# Side-chain changes in a minibinder against a PfkB domain-containing carbohydrate kinase

Target, a carbohydrate kinase PfkB domain-containing protein or one domain of it: MKQERMAEKILPCMPFLDFFMPNLEEAQMITGLSDPEQMCSFFLEAGAKHVVLKMGARGSLLIGADGSRVRVPAFKVEVVDTTGCGDAWSAGFIAGLSRNLSLSEAAHLGSACGSLVASGLGSDAGIIDYESTQLFMATTPTLPLLD

Starting minibinder, 77 residues: MRRTLRVIVSRPSDDESLRRFVDRLRRMGPGRVVFLAPLDGGRPREHHVYSDDGRYHASFDDDDPPRFVEVVLRVED

Predicted structure:
């Protein structure tokens, strides 16, 4: 396991990040913790302004040092390959911010992008545009949020 | 009026993931994305400039790749 090397490279970066957006596996490897909220607190205490913990089918959790809190479900899709879905989540989220969407709205857009990639529809050919992503969001149910 | 929203996020782990991230962001974004990539250790060594007009410029030192991506967003009225 390469937890020590990952932590040594990432933790000094926290004070410079507006958003640190790890998946669950990465966060567990860096923090050694099991509870998602404790993982987020760890990164916030290390200096990140916001943490987004991406948990696959369990959805995502955004917590900010300013007290912001958003819980976002994943969309219900047939999962084919999760390669690159985290990057798609991040890109969709940032695109939402660029459109002046709220943190919640931007996170839902990120979730849609991640789900599209995970379903195999979101390969480079399947990354279409904002309009088609909105249609996907409007026509695709979300998975229940689990405690 | 144009304004700038500046967001710093962790860099994707490799150049292909970074290209996908930038391409996805450009396809999803409403306007211009100007991309500045700060370098490791807090010292800037390389600048990545990216524009929504289809231009992308990135240069990385393979021995010392950057750990940050600074996304500078232009928000259109």
């Amino acid at each position: 396991m390469k937890q020590e090397r990952m932590a040594e490279k990432i933790l000094p970066c926290m004070p410079f990040l507006d958003f640190f957006m790890p998946n669950l596996e990465e966060a567990q490897m860096i923090t050694g913790l099991s509870d998602p909220e404790q993982m987020c607190s760890f990164f916030l205490e290390a200096g990140a302004k916001h943490v987004v913990l991406k948990m696959g089918a369990r959805g995502s959790l955004l917590i900010g040092a300013d007290g912001s809190r958003v819980r976002v479900p994943a969309f219900k899709v047939e999962v084919v390959d999760t390669t690159g879905c985290g990057d798609a989540w991040s890109a969709g989220f940032i695109a939402g911010l660029s459109r002046n969407l709220s943190l919640s709205e931007a996170a839902h857009l990120g979730s849609a992008c991640g789900s599209l990639v995970a379903s195999g529809l979101g390969s480079d050919a399947g990354i279409i545009d904002y309009e088609s992503t909105q249609l996907f969001m409007a026509t695709t149910p979300t998975l229940p949020l689990l405690d | 009026m144009r304004r700038t929203l500046r967001v710093i996020v962790s860099r994707p782990s490799d150049d292909e993931s970074l290209r996908r991230f930038v391409d996805r962001l450009r396809r999803m974004g409403p306007g211009r994305v100007v991309f500045l990539a700060p370098l490791d250790g807090g010292r800037p060594r390389e600048h990545h400039v990216y524009s929504d007009d289809g231009r992308y410029h990135a240069s990385f030192d393979d021995d010392d790749p950057p750990r940050f991506v600074e996304v500078v967003l232009r928000v259109e009225d």

In the starting design, the binder's first strand paired through its backbone with the target loop around D18 and F19. The binder's first helix laid F21, L25 and M28 across a largely nonpolar target surface including A91, I94 and A95. From its third strand, F68 reached target C13 and L17, while V71 and L73 met target I94. All structures and binding effects were computed, not measured. Each variant was compared with the parent sequence, the best design up to that point, and all mutations refer to the binder.

1. The variant S17A, H57D, F68Y, E70L scored below the parent sequence. It could not be placed reliably on the target, so its contacts were unknown. Of the replaced residues, only F68 had made substantial contact, with target C13 and L17. A hydroxyl may be unwelcome in that nonpolar patch, but the mutations were not tested separately.

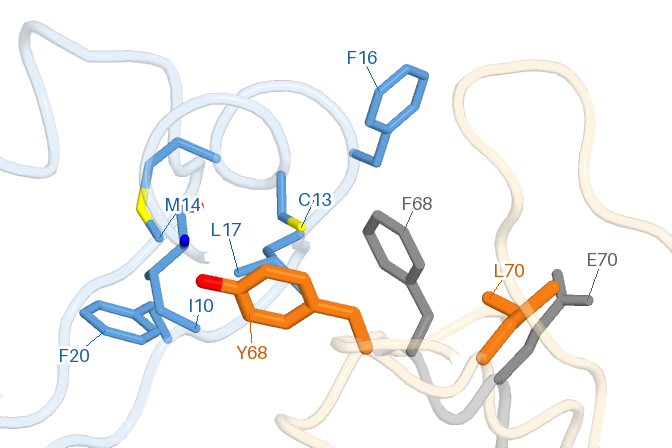
F68Y and E70L overlaid on the parent pose near target C13, L17 and F20, with old side chains gray, new ones orange and target residues blue. In every panel, a dashed line is a polar contact in that particular model; the text follows the consensus of the predictions, so the two can differ.

2. With I8H, S10Q, R20H and F21K, predicted affinity was lower, and the binding mode was again uncertain. Binder I8 had lain against target L17, and binder F21 against target S90 and A91. Replacing both with polar side chains plausibly removed hydrophobic anchors from strand and helix at once.

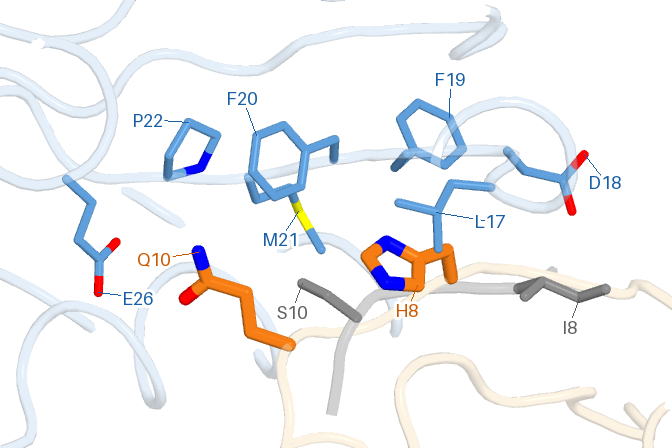
I8H and S10Q overlaid on the parent pose beside target L17 to P22 and E26.

3. S10P, S13A and E76P together scored above the parent sequence and were carried forward. Position 10 moved from target F20 to E26, while the new alanine grazed target D87 and the new P76 brushed target S98 and N100. The strand pairing also shifted, with binder R6 taking over from I8 opposite target D18 and F19. Proline restricts the backbone and may have favored this arrangement, though no single mutation could be credited.

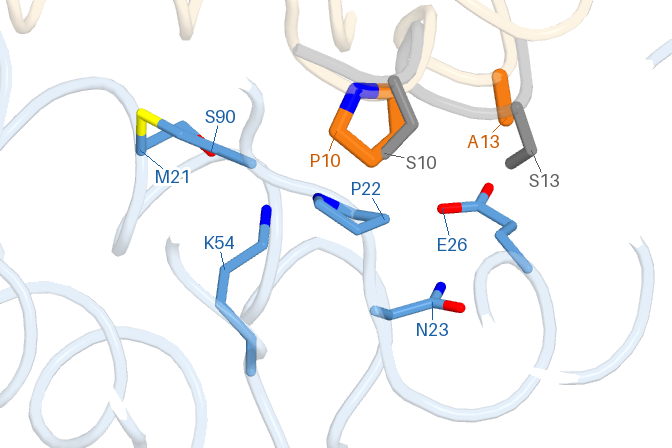
S10P and S13A near target P22, N23 and E26, with the old binder overlaid on the new pose.

4. The pair V9I and P10L scored far below the parent sequence, and no dependable complex emerged. Binder V9 had rested on target S90, and binder P10 on target E26. The larger side chains may have crowded the end of the strand, or the proline's rigidity may have been missed.

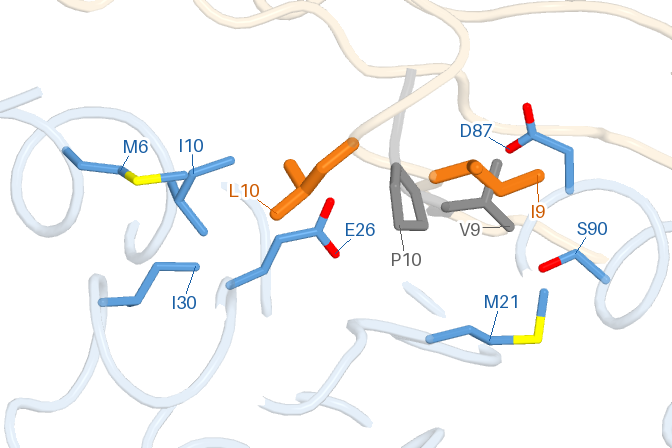
V9I and P10L near target M21, E26 and S90.

5. R6N with L39Y left predicted affinity about unchanged. The asparagine only skimmed target D18, without the backbone hydrogen bonds that arginine had made to target D18 and F19. The tyrosine kept target C13 and added F16, and binder G29 gained a backbone hydrogen bond to target R99. Gains and losses may have cancelled, and the parent was retained.

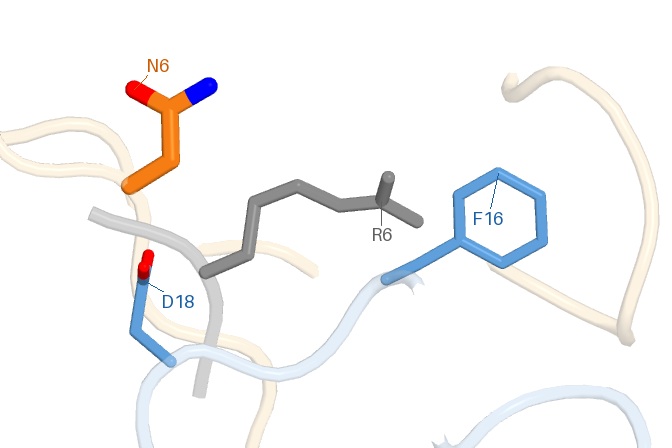
R6N beside target F16 and D18.

6. The variant R3P, R24Y scored level with the parent sequence and was not kept. Proline gave up a hydrogen bond to target N100. Tyrosine preserved the arginine's contacts with target A88 and I127 and extended to D87, V117 and A125, but binder P12, M28 and P30 each lost some contact. The broader aromatic footprint brought no net benefit in this combination.

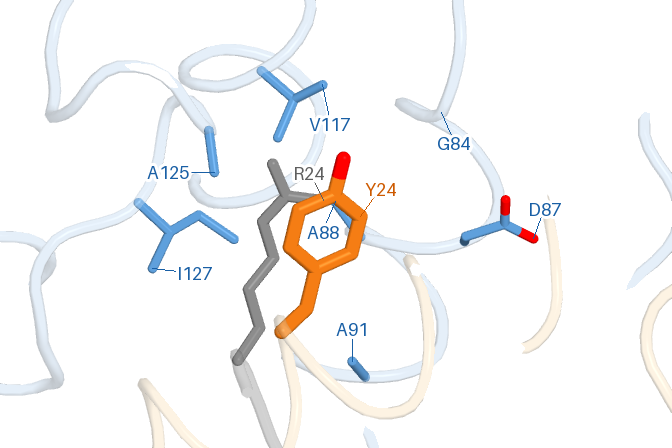
R24Y among target D87, A88, V117, A125 and I127.

7. Predicted affinity was higher with V7I and P44I, and both entered the parent sequence. Isoleucine at position 7 met the same target residues as valine, F19, M21 and I94, and its extra carbon may have filled that hydrophobic pocket better. Binder I8 also gained target I10, and binder L73 gained target L97. Position 44 stayed off the interface, although an indirect contribution could not be excluded.

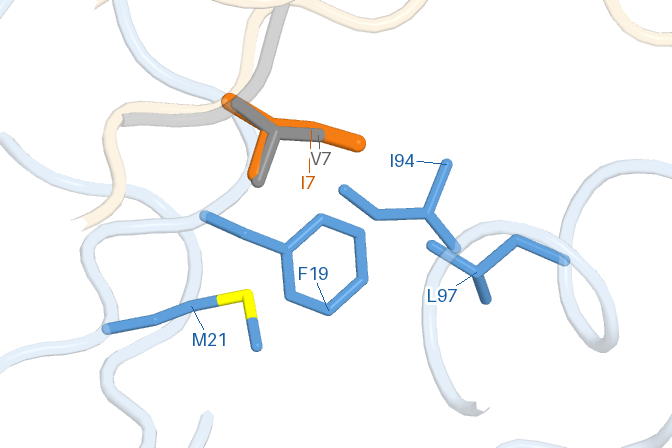
V7I among target F19, M21, I94 and L97.

8. R6K and L25I made little difference to predicted affinity and were set aside. Lysine retained the contact with target L17 and the backbone bonds to target D18 and F19, as might be expected of a main-chain interaction. Isoleucine, like leucine, covered target A91 and I94, suggesting that either aliphatic shape suited that surface.

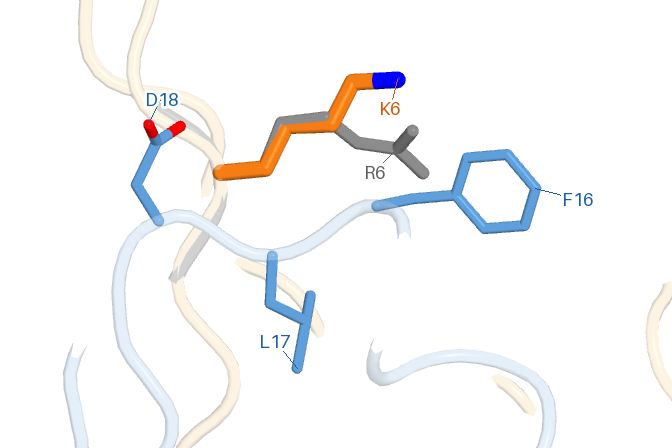
R6K beside target F16, L17 and D18.

9. The combination of I8V and G29A scored above the parent sequence and replaced it. Valine relinquished target I10 and C13 but kept L17, F20 and the backbone bonds to target F19 and M21, while binder L39 now reached target I10. Glycine had only brushed the target, whereas alanine settled against target A95, and binder R32 gained target S98. A methyl group on this nonpolar helix face may have helped, as may a less crowded strand.

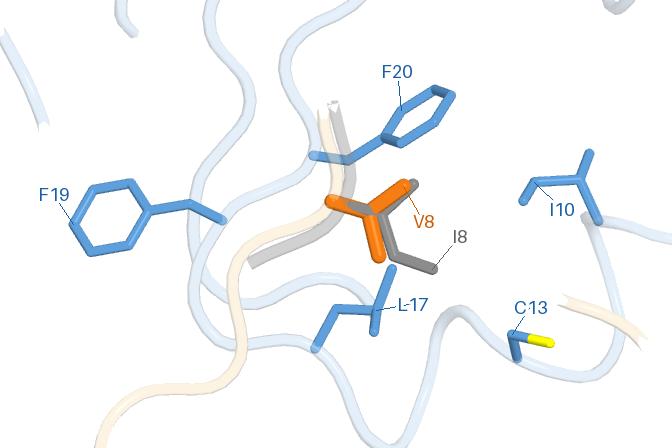
I8V near target I10, C13, L17 and F20.

10. R11L, G54R, D64E and V69L gave a higher predicted affinity, and all were adopted. Only position 64 touched the target consistently. Glutamate preserved the aspartate's salt bridges to target R5 and K9 and also lay against R5, so its longer reach may have suited these basic residues. The other mutations could have acted through the binder's fold.

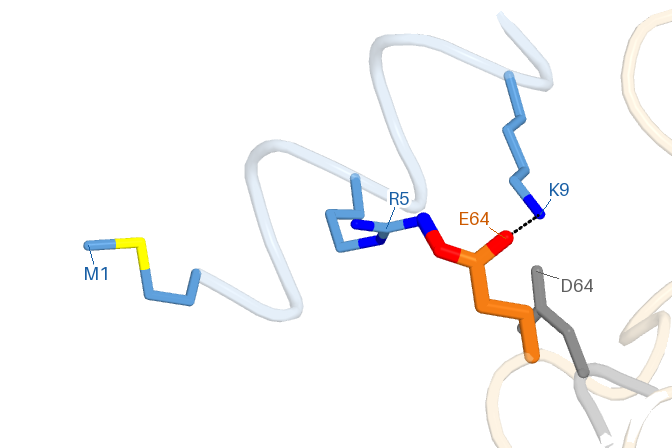
D64E near target M1, R5 and K9.

11. The variant M1G, D23R, D62P scored about the same as the parent sequence, which stayed in place. None of the original residues had made a lasting contact, and the new arginine merely grazed target I127. These positions appeared peripheral to binding.

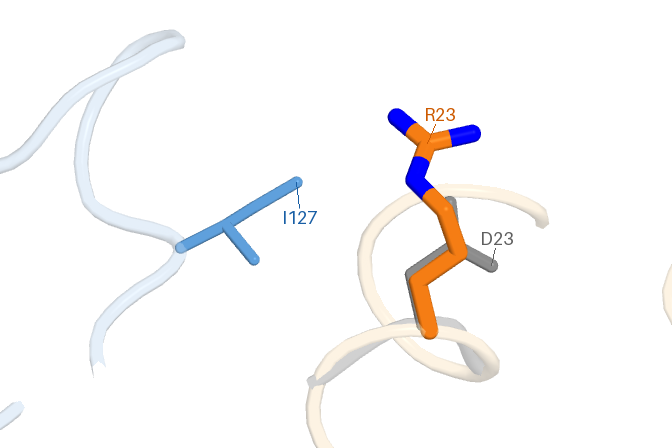
D23R near target I127.

12. With R32A and S51D, predicted affinity was lower. Alanine lost the arginine's contact with target S98, and binder M28 lost target I128, while position 51 remained away from the target. The long arginine side chain may have helped cover the edge of the site, although an effect of the added negative charge was also possible.

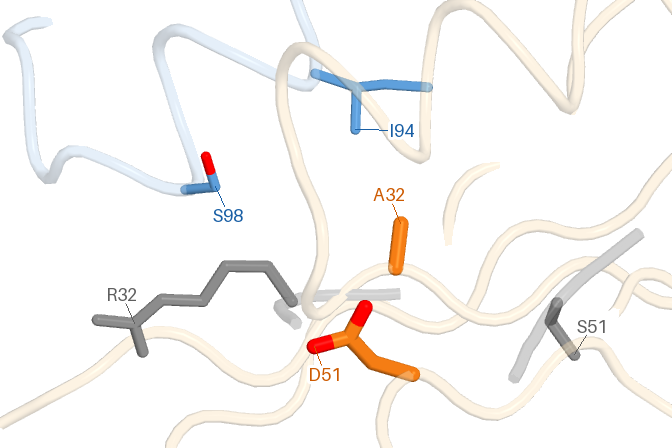
R32A and S51D, shown with target I94 and S98.

13. F21R, M28F, E64Y and F68Y together scored far below the parent sequence, leaving no trustworthy pose. Every replaced residue had belonged to the interface. Binder F21 had covered target D87, S90 and A91, and binder M28 had fitted among target A95, C113, I128 and D129. Binder E64 had supplied salt bridges, and binder F68 now occupied a pocket of target M6, I10, F20, E26 and I30 in the parent. Buried polar groups, a rigid ring in place of flexible methionine and the lost charge pairing could each have contributed.

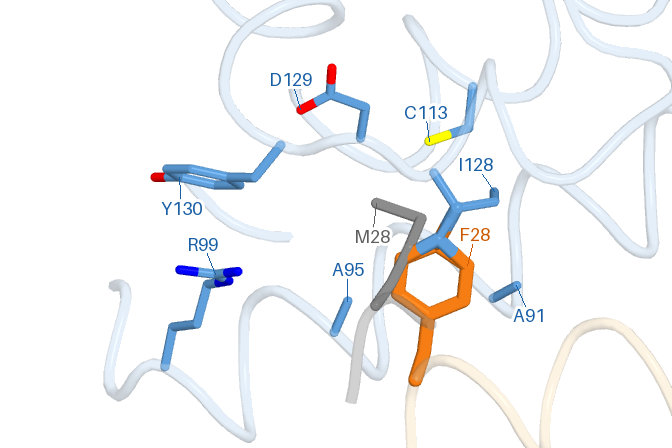
M28F among target A95, R99, C113, I128 and D129.

14. Predicted affinity was much lower for V9A, R67A, V71L and L73I. Alanine at position 9 kept target M21 but lost S90, whereas alanine at 67 still met target M6. Binder L71 made only marginal contact with target I94, and binder I73 kept I94 but lost target L97 and S98. Since hydrophobicity was conserved at 71 and 73, side-chain shape may have mattered along this target helix.

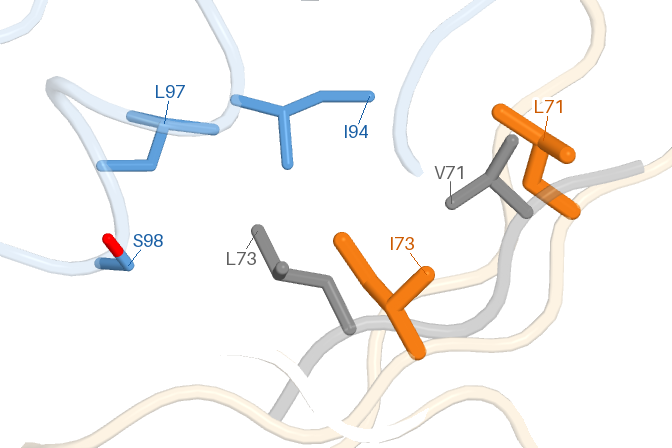
V71L and L73I beside target I94, L97 and S98.

15. The variant P10N, D40G, E64Q also scored far below the parent sequence. Asparagine gained a hydrogen bond to target E26 but lost target P22, and binder V8 lost its backbone pairing with target M21. Removing the carboxylates at binder positions 40 and 64 abolished the salt bridges to target K9 and R5. The new hydrogen bond apparently could not offset the weaker strand pairing and lost charges.

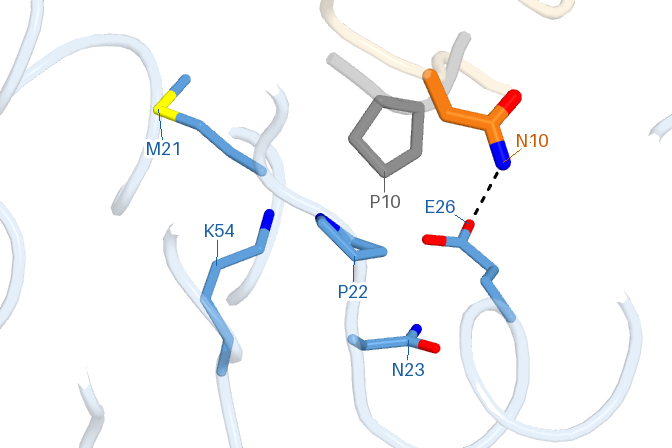
P10N near target M21, P22 and E26.

16. I7V, F21S, R27H and L73V lowered predicted affinity sharply. Valine at position 7 and histidine at 27 kept their predecessors' partners. Serine at 21, however, lost target S90 and A91 and scarcely reached D87, while valine at 73 lost target I94 and L97. The smaller side chains probably left the nonpolar helix face poorly covered.

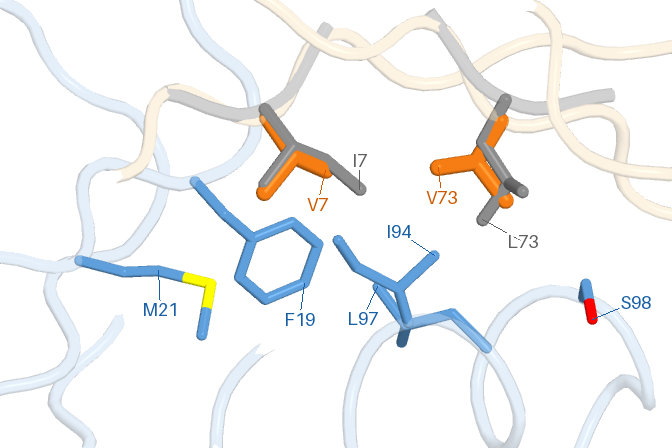
I7V and L73V near target F19, M21, I94, L97 and S98.

The best design overall was variant 10, which combined the mutations of variants 3, 7, 9 and 10. It scored far above the starting design, and its interface was modelled with confidence.

Final sequence: MRRTLRIVVPLPADDESLRRFVDRLRRMAPGRVVFLAPLDGGRIREHHVYSDDRRYHASFDDDEPPRFLEVVLRVPD

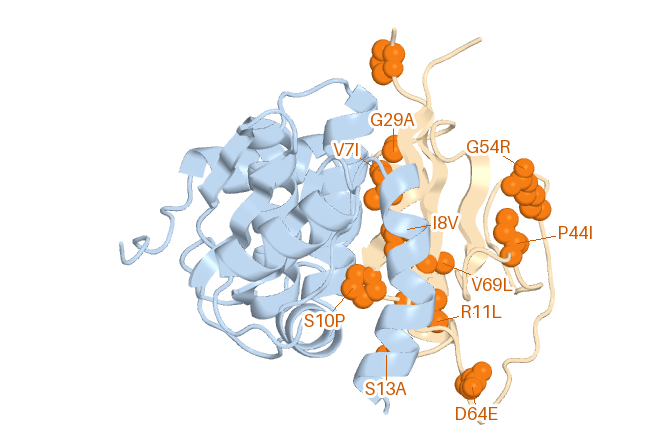
The final complex, with the target pale blue, the binder pale orange and side chains that differ from the start as orange spheres.

The predictions favored a binder strand that paired with the backbone of target D18, F19 and M21 and carried compact hydrophobic side chains: I7 toward target F19, M21 and I94, V8 toward target L17 and F20, and V9 toward target M21 and S90. They favored ending it with P10, beside target P22 and E26. Along the target helix from D87 to S98, the preferred binder residues were an aromatic F21, leucine or isoleucine at 25, a flexible M28, a small A29, and V71 and L73, with R32 at the edge. Binder F68 suited the mostly nonpolar pocket around target I10 and F20, and the acidic D40 and E64 complemented target K9 and R5.

Because mutations were tested in groups, these preferences remained inferences. On that basis, the predictions argued against polar residues at binder positions 8 and 21, tyrosine at 68, β-branched residues at 73, replacing P10 or V9, and neutralizing the acidic pair.